The starting design is a 125-residue nanobody that sits against a largely helical patch on a Nitrososphaera output domain-containing protein. All structures and binding effects here are computed, not measured, and may be mistaken.

Target sequence: MVDAETLAEAILDSLKEIFGPPVFHSLMELIAEDYLGEMDARTAIIERPDLFERAFVGLLGEAGKKILADICEGLCAEFLLDENAADLKTGDLAECMAIIIPKS

Starting nanobody: QVQLVESGGGSVQAGGSLRLSCAASGYTFSDYASGWFRQAPGKEREGVAALYFGGSFTYYADSVKGRFTVSLDNAKNTVYLQMNSLKPEDTALYYCAAKDLSSAYGNLFDDADYWGQGTQVTVSA

A model of the two together, with the target as the first chain:
């Protein structure tokens, strides 16, 4: 069963792999400090994925948008068995998480 | 074809400054991470500073924060490392490196795609 905490960890793990640990930590710290107020990146992904995405894309531009879309595509492939549900084109982190997380 | 050519190395006394240059060709800064590594004799190579996405994000190792600044000049296709308040432990061979980020996998400091020849920086006590 996938919940928001599990997806947030998977998203953060993917970002860490893309940037490497030292760069990843520095990037998450900058995003939280400059764009998220006193909310850390993990909490933002869980509770305000719209805010996290806006901050991430605001800092990294089109590259940031592509990175998050690729992560979402990978999460859909990993956590969804129904490939029709996984063919939805989403450019929105909150929508991606909503598709993957069961409603019950 | 990506090529990287460093210059600007030399000898200075502690407290001094140097600026390294890395003339880059064959890529755009927005598609690549560009950065600097160093390797002191008998030590492992370490990442020093990096510039991502044409300068939107920069990274510094803890040992150089506040002293070193990475920057770029798009008109000259050149990445710079400004090194201030130099210490003897900064003595090393400094390399420019680049990583293609178009695939979104791997990272500069573990898996750089391209390397320069290196330029020596020596800091006397």
């Amino acid at each position: 069963m996938v919940d928001a905490e599990t997806l947030a960890e998977a998203i953060l793990d993917s970002l860490k792999e893309i940037f490497g640990p030292p760069v990843f930590h520095s990037l998450m710290e900058l995003i939280a400090e400059d764009y998220l107020g006193e909310m850390d990146a993990r909490t933002a992904i869980i509770e305000r994925p719209d805010l996290f995405e806006r901050a991430f894309v605001g800092l990294l531009g089109e590259a940031g948008k592509k990175i998050l879309a690729d992560i979402c595509e990978g999460l859909c492939a990993e956590f969804l068995l129904d490939e029709n549900a996984a063919d939805l084109k989403t450019g929105d982190l909150a929508e991606c998480m909503a598709i993957i997380i069961p409603k019950s | 074809q990506v090529q990287l050519v460093e210059s600007g190395g030399g000898s200075v006394q502690a407290g001094g400054s140097l600026r390294l240059s890395c003339a880059a060709s064959g890529y755009t800064f927005s598609d690549y991470a560009s950065g600097w590594f160093r390797q002191a004799p008998g030590k492992e190579r370490e990442g020093v500073a990096a510039l991502y996405f044409g300068g939107s994000f920069t990274y510094y190792a803890d040992s150089v924060k506040g002293r070193f600044t990475v920057s770029l000049d798009n008109a000259k296709n050149t990445v710079y490392l400004q090194m201030n308040s130099l210490k003897p432990e900064d003595t090393a061979l400094y390399y420019c490196a680049a990583k293609d980020l178009s695939s979104a996998y791997g990272n500069l400091f573990d898996d750089a795609d391209y390397w320069g020849q290196g330029t020596q920086v020596t800091v006397s006590a």

Numbering runs sequentially along each chain, without an antibody scheme. The binder's CDR2 loop presents four aromatic residues: Y52 meets target F19 and V23; F53 meets F19, L60, A63 and I67; F57 covers V23, S26, L27 and L30; and Y59 lies against P22, V23 and S26. From CDR3, N107 touches target F19 and G20, and F109 touches V23. Edits always refer to the binder.

## Position 106

G106 only grazes target E17 and I18. What does G106->Y do?

Predicted binding is improved, and this variant becomes the parent sequence. Y106 rests against target I18, F19 and I67, and both it and binder N107 form backbone hydrogen bonds with the I18 backbone. The ring probably covers hydrophobic surface that glycine leaves bare, helping to seat the loop.

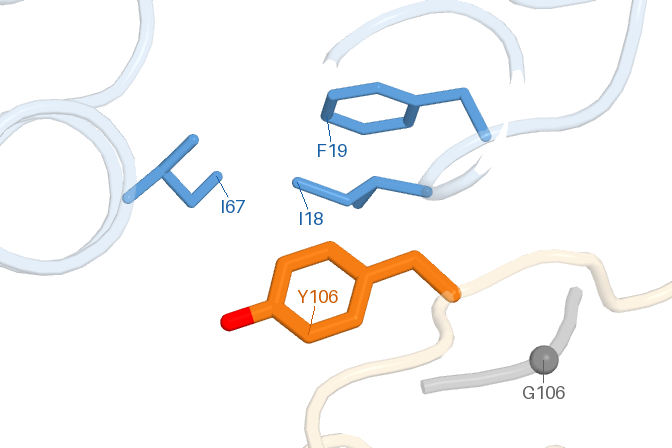
G106->Y beside target I18, F19 and I67, with the old binder overlaid on the new pose, the old residue gray, the new orange and the target's residues blue. Throughout, dashed lines are the polar contacts of just the one model drawn; the text counts only contacts that most of the models share.

## Position 56

S56 brushes target L59. How does the hydrophobic edit S56->I fare?

It is inferior by the score and is dropped. I56 still only brushes L59, so the extra hydrocarbon may find nowhere to bury itself.

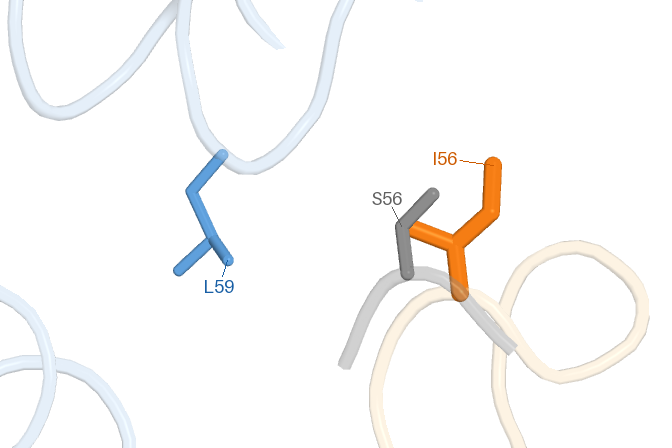
S56->I near target L59.

## Positions 104 and 109

A104 skims target I18, while F109 leans on V23. What follows from A104->G with F109->L?

Computed binding goes up, and both edits enter the parent sequence. G104 still skims I18, but L109 reaches P22 as well as V23. Binder Y105 gains contact with I18, while N107 leaves F19 and G20. Leucine may fit this nonpolar spot better, or glycine may let the loop settle; we cannot separate the two.

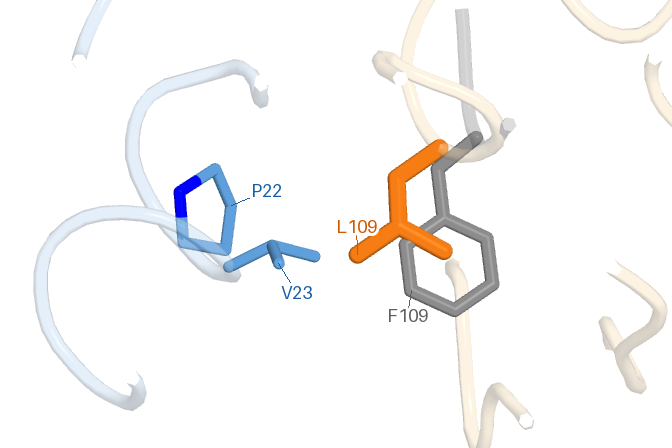
F109->L beside target P22 and V23.

## Serine and valine in CDR3

With G104 near target I18 and L109 against P22 and V23, what about G104->S and L109->V?

The variant scores far below the parent sequence and is discarded. Neither new residue keeps a steady hold on the target. Valine may be too short, and serine may restrict the loop's shape.

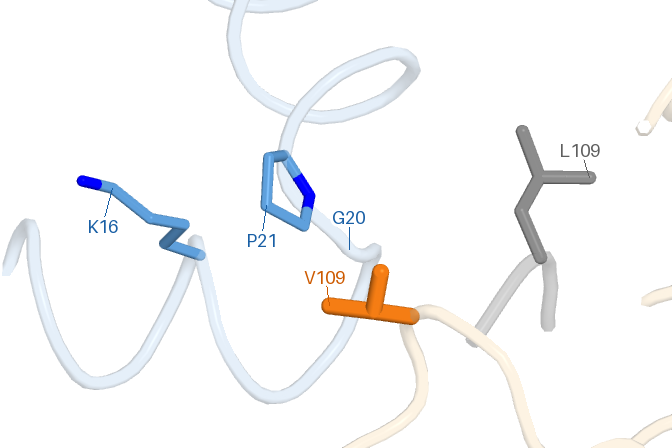
L109->V with target K16, G20 and P21, the old binder overlaid on the new pose.

## Positions 34, 56 and 110

S34 in CDR1 has no lasting target contact, S56 brushes target L59, and D110 grazes G20 and P21. Do S34->T, S56->T and D110->E, each adding one carbon, matter?

Together they are predicted to be beneficial, and all three are carried forward. T34 stays off the target, T56 brushes L59, and E110 grazes P21, while binder N107 regains F19 and G20. These small shifts do not reveal which edit helps, or why.

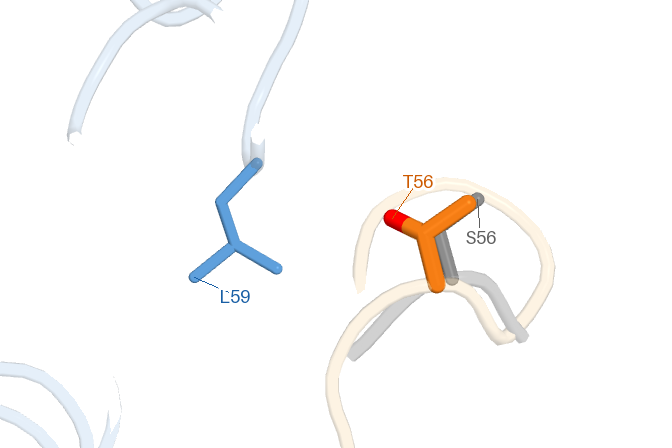
S56->T near target L59.

## Position 105

Y105 now lies against target E17 and I18. What happens with Y105->V?

Predicted binding is essentially unchanged, so the parent sequence stays. V105 only skims I18, and binder N107 loses F19 and G20. Apparently neither the ring nor those N107 contacts are essential.

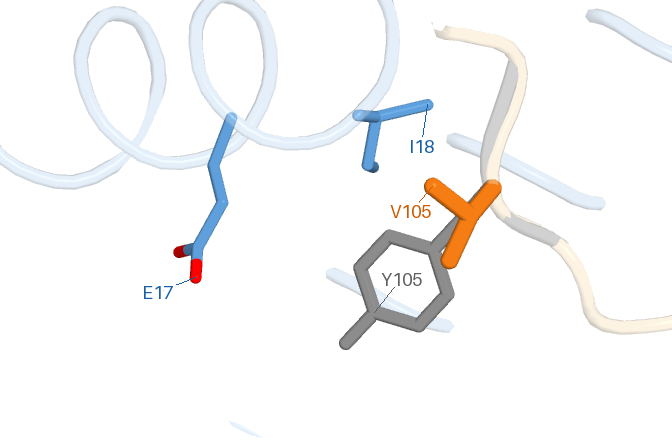
Y105->V beside target E17 and I18.

## Position 58

T58 makes glancing contact with target S26. What does another aromatic residue, through T58->F, do to CDR2?

The edit is predicted to be neutral and is not kept. F58 finds no steady partner on the target, which probably leaves its ring with nothing to contribute.

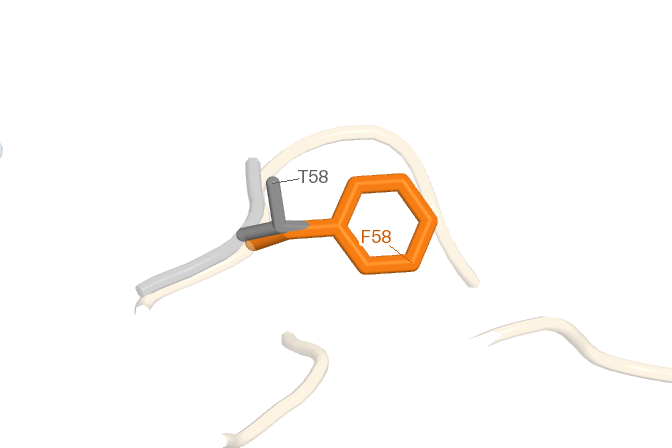
T58->F, with no target residue close enough to draw.

## Positions 105 and 107

Y105 touches target E17 and I18; N107 bonds to the I18 backbone and touches F19 and G20. What if we combine Y105->G and N107->Y?

Computed binding goes down sharply, and the pair is rejected. G105 merely grazes I18, and the pose shifts. Y107 keeps the backbone bond and takes up I18, F19 and I67, while binder Y106 loses its own bond and F19, gaining E17. Binder L108 gains F19 as F53 loses it. The new ring seems to compete with Y106, though the glycine may share the blame.

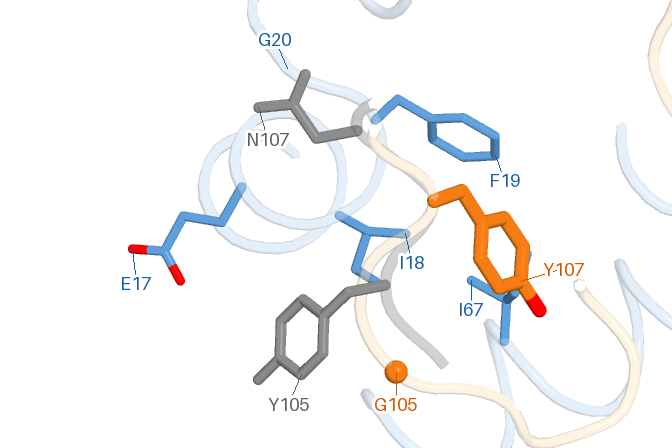
N107->Y and Y105->G with target E17, I18, F19, G20 and I67.

## Glycine at 106

Y106 bonds to the target's I18 backbone and covers I18, F19 and I67. With its neighbors changed, what does the reversal Y106->G do?

It is strongly deleterious in the prediction, so tyrosine stays. G106 only grazes E17 and I18, and the backbone bonds from both 106 and 107 vanish. A side chain can apparently support backbone bonds by holding its loop in place.

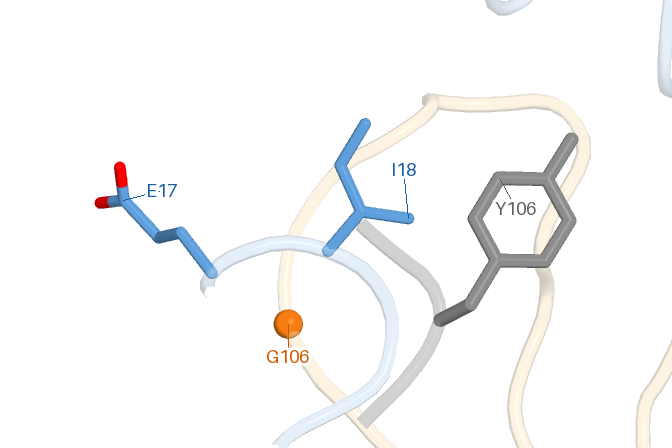
Y106->G near target E17 and I18, the old binder overlaid on the new pose.

## Positions 56, 59 and 109

T56 brushes target L59, Y59 covers P22, V23 and S26, and L109 meets P22 and V23. How do T56->S, Y59->G and L109->N fare together?

The variant is far inferior by the score and is set aside. No reliable pose emerges. Removing two nonpolar partners of P22 and V23 at once is a plausible cause.

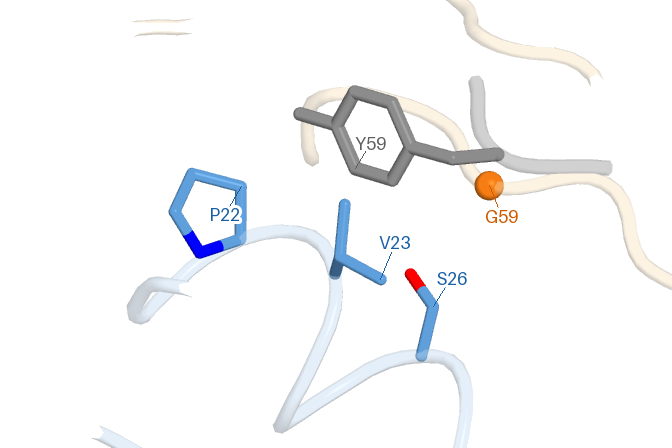
Y59->G with target P22, V23 and S26.

## Position 107

N107 touches target F19 and G20 and bonds to I18 through its backbone. Since leucine has the same backbone, what does N107->L do?

Predicted binding is greatly reduced, and asparagine stays. The nanobody's placement becomes uncertain. A small polar side chain may suit this stretch of loop better than a hydrophobic one.

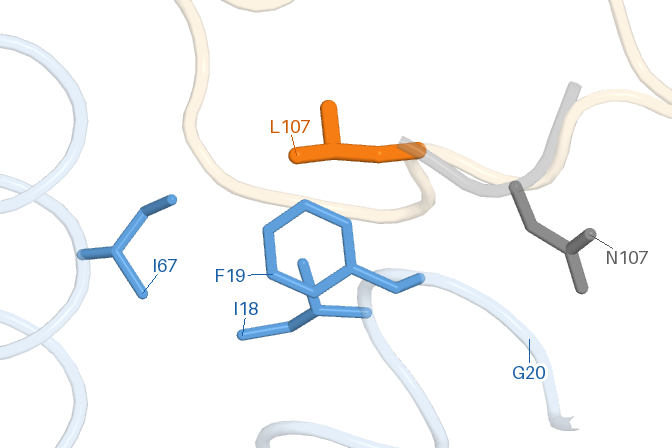
N107->L with target I18, F19, G20 and I67.

## Positions 57 and 107

F57 spans target V23, S26, L27 and L30, while N107 meets I18, F19 and G20. What comes of F57->Y with N107->V?

This variant scores far below the parent sequence and is not retained. It has no dependable pose to inspect. Valine may repeat leucine's difficulty at 107, but the added hydroxyl at 57 could also contribute.

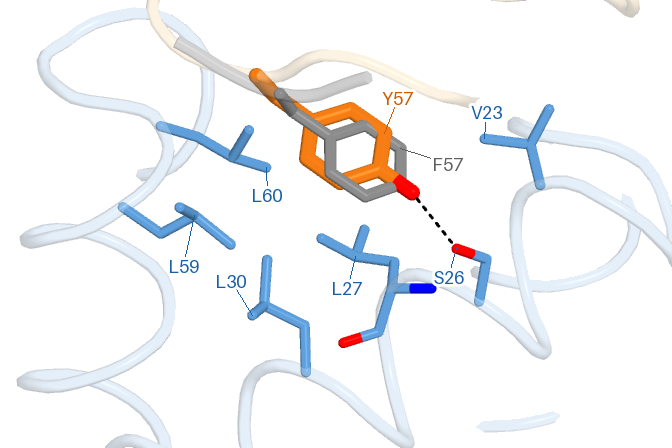
F57->Y with target V23, S26, L27, L30, L59 and L60.

## Positions 52 and 109

Y52 now contacts target V23, and L109 contacts P22 and V23. What if one grows and the other shrinks, through Y52->W and L109->V?

Computed binding goes down, and neither edit is kept. Both residues touch V23, but V109 misses P22. Binder F53 loses F19, and F57 trades S26 for L60. Valine's shorter reach may hurt, or tryptophan may crowd its neighbors.

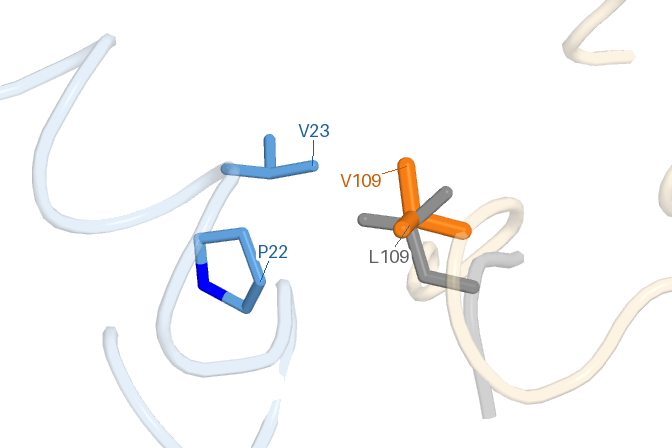
L109->V beside target P22 and V23.

## Positions 52 and 106

Y52 meets target V23, while Y106 covers I18, F19 and I67 and bonds to the I18 backbone. What do Y52->I and Y106->S do?

They are predicted to be highly deleterious and are dropped. The model cannot place the binder with confidence. Serine, like glycine, probably leaves the patch under 106 uncovered; the share owed to isoleucine is unknown.

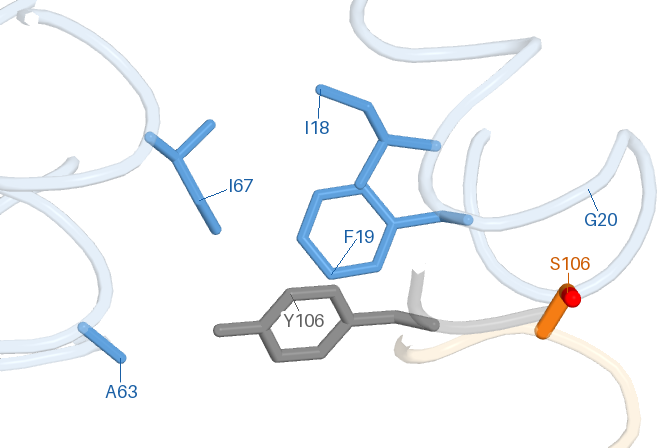
Y106->S with target I18, F19, G20, A63 and I67.

## Methionine at 105

Y105 still rests against target E17 and I18. How does Y105->M compare?

It is superior by the score and becomes the parent sequence. M105 keeps both contacts, and binder E110 settles against G20 as N107 leaves F19 and G20. Methionine may combine a reach that valine lacks with more flexibility than tyrosine.

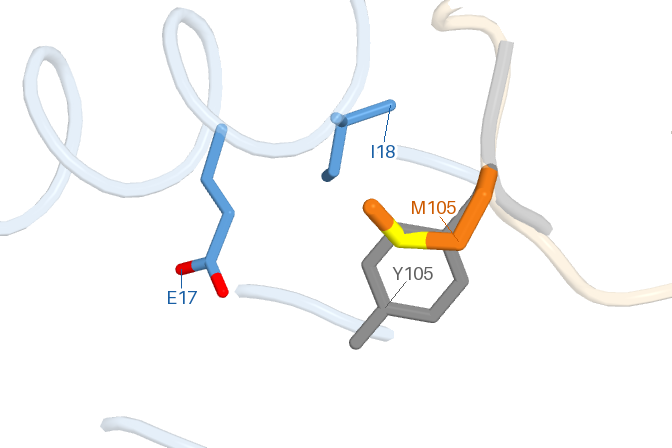
Y105->M beside target E17 and I18.

## Position 59

Y59 lies across target P22, V23 and S26. What is the effect of Y59->N alone?

Predicted binding is reduced drastically, so Y59 remains. No trustworthy pose is found. A short amide probably cannot replace a broad ring over proline and valine.

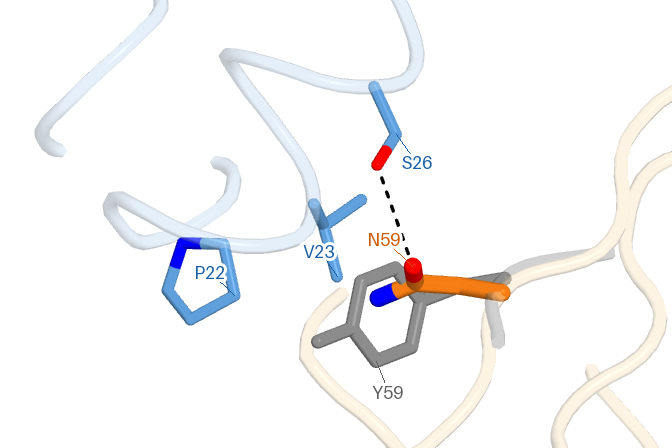
Y59->N with target P22, V23 and S26.

## Tyrosine at 57, aspartate at 107

F57 covers target V23, S26, L27 and L30, and N107 bonds to the I18 backbone. What about F57->Y with N107->D?

The variant scores below the parent sequence and is discarded. D107 preserves the backbone bond. Y57 hydrogen-bonds to S26 and keeps L27 and L30, but loses V23. The new bond may not repay the lost nonpolar contact, or aspartate's charge may be unwelcome near target E17.

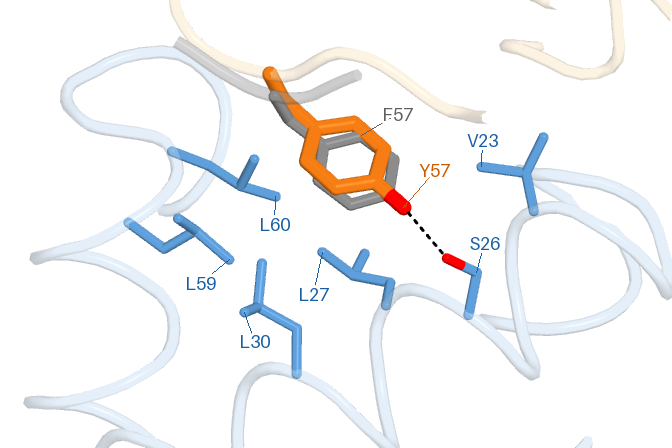
F57->Y with target V23, S26, L27, L30, L59 and L60.

## Position 106 beside methionine

Y106 still bonds to the target's I18 backbone and covers I18, F19 and I67. What does Y106->G do with M105 next door?

Computed binding again goes down steeply, and the edit is rejected. G106 only skims I18, binder M105 loses E17 and I18, and N107 loses its backbone bond. N107 regains F19 and G20, and binder T56 bonds to the target's L59 backbone, but these gains do not compensate. M105 seems to rely on Y106 for its placement.

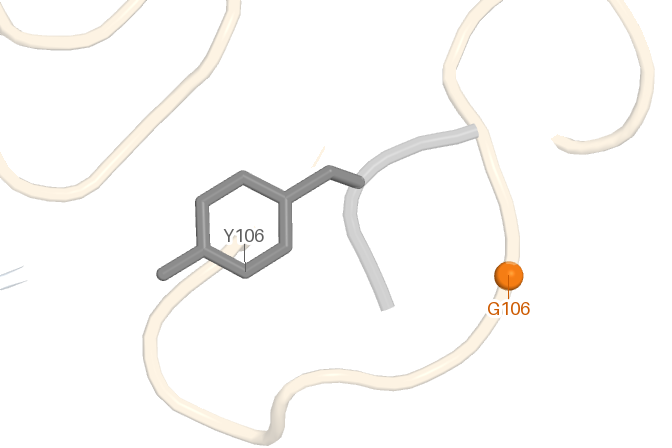
Y106->G, the old binder overlaid on the new pose, with no target residue close enough to draw.

## Positions 52, 59 and 106

Y52 touches target V23, Y59 covers P22, V23 and S26, and Y106 engages I18, F19 and I67. How do Y52->V, Y59->F and Y106->F fare?

The variant is far inferior by the score and is not adopted. Its pose is unresolved. Two rings survive, so the lost ring at 52 is a suspect, but the missing hydroxyls could matter too.

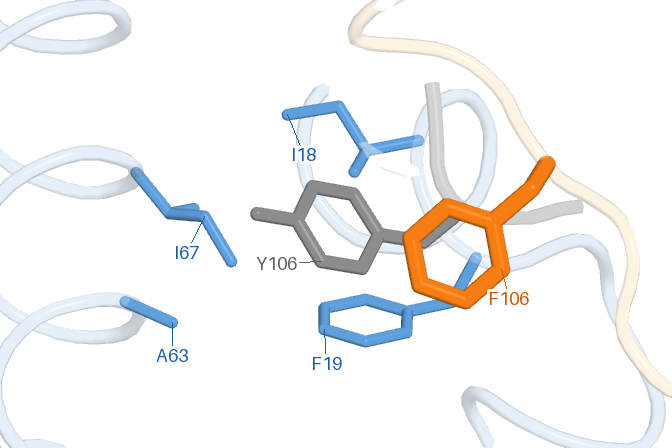
Y106->F with target I18, F19, A63 and I67, the variant overlaid on the earlier design's pose.

## What the target wants

The best design carries S34->T, S56->T, A104->G, Y105->M, G106->Y, F109->L and D110->E. It scores far above the start, with a confidently predicted interface.

Final nanobody: QVQLVESGGGSVQAGGSLRLSCAASGYTFSDYATGWFRQAPGKEREGVAALYFGGTFTYYADSVKGRFTVSLDNAKNTVYLQMNSLKPEDTALYYCAAKDLSSGMYNLLEDADYWGQGTQVTVSA

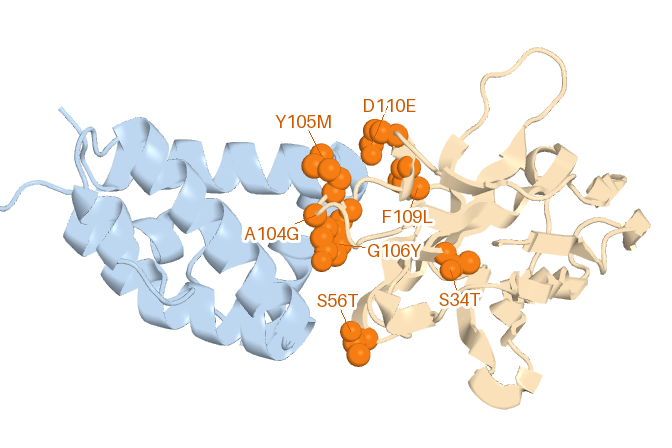
The final complex, with the target pale blue, the binder pale orange and side chains that differ from the start as orange spheres.

The predictions favor broad nonpolar coverage of the target's helices. In CDR3, the clearest preference is tyrosine at 106, over target I18, F19 and I67, with backbone bonds from 106 and 107 to I18. Flexible methionine suits 105, asparagine suits 107, and leucine at 109 reaches both P22 and V23.

In CDR2, they favor keeping Y59 over target P22, V23 and S26, and F57 over V23, S26, L27 and L30. Y52 contacts V23 and F53 contacts L60 and A63, though 52 and 57 are only edited in combinations and 53 is never edited.

They disfavor small residues at 59 or 106, hydrophobic replacements at 107, isoleucine at 56 and, less certainly, valine at 109. Added bulk brings no predicted gain where, as at 58, it finds no target surface to cover.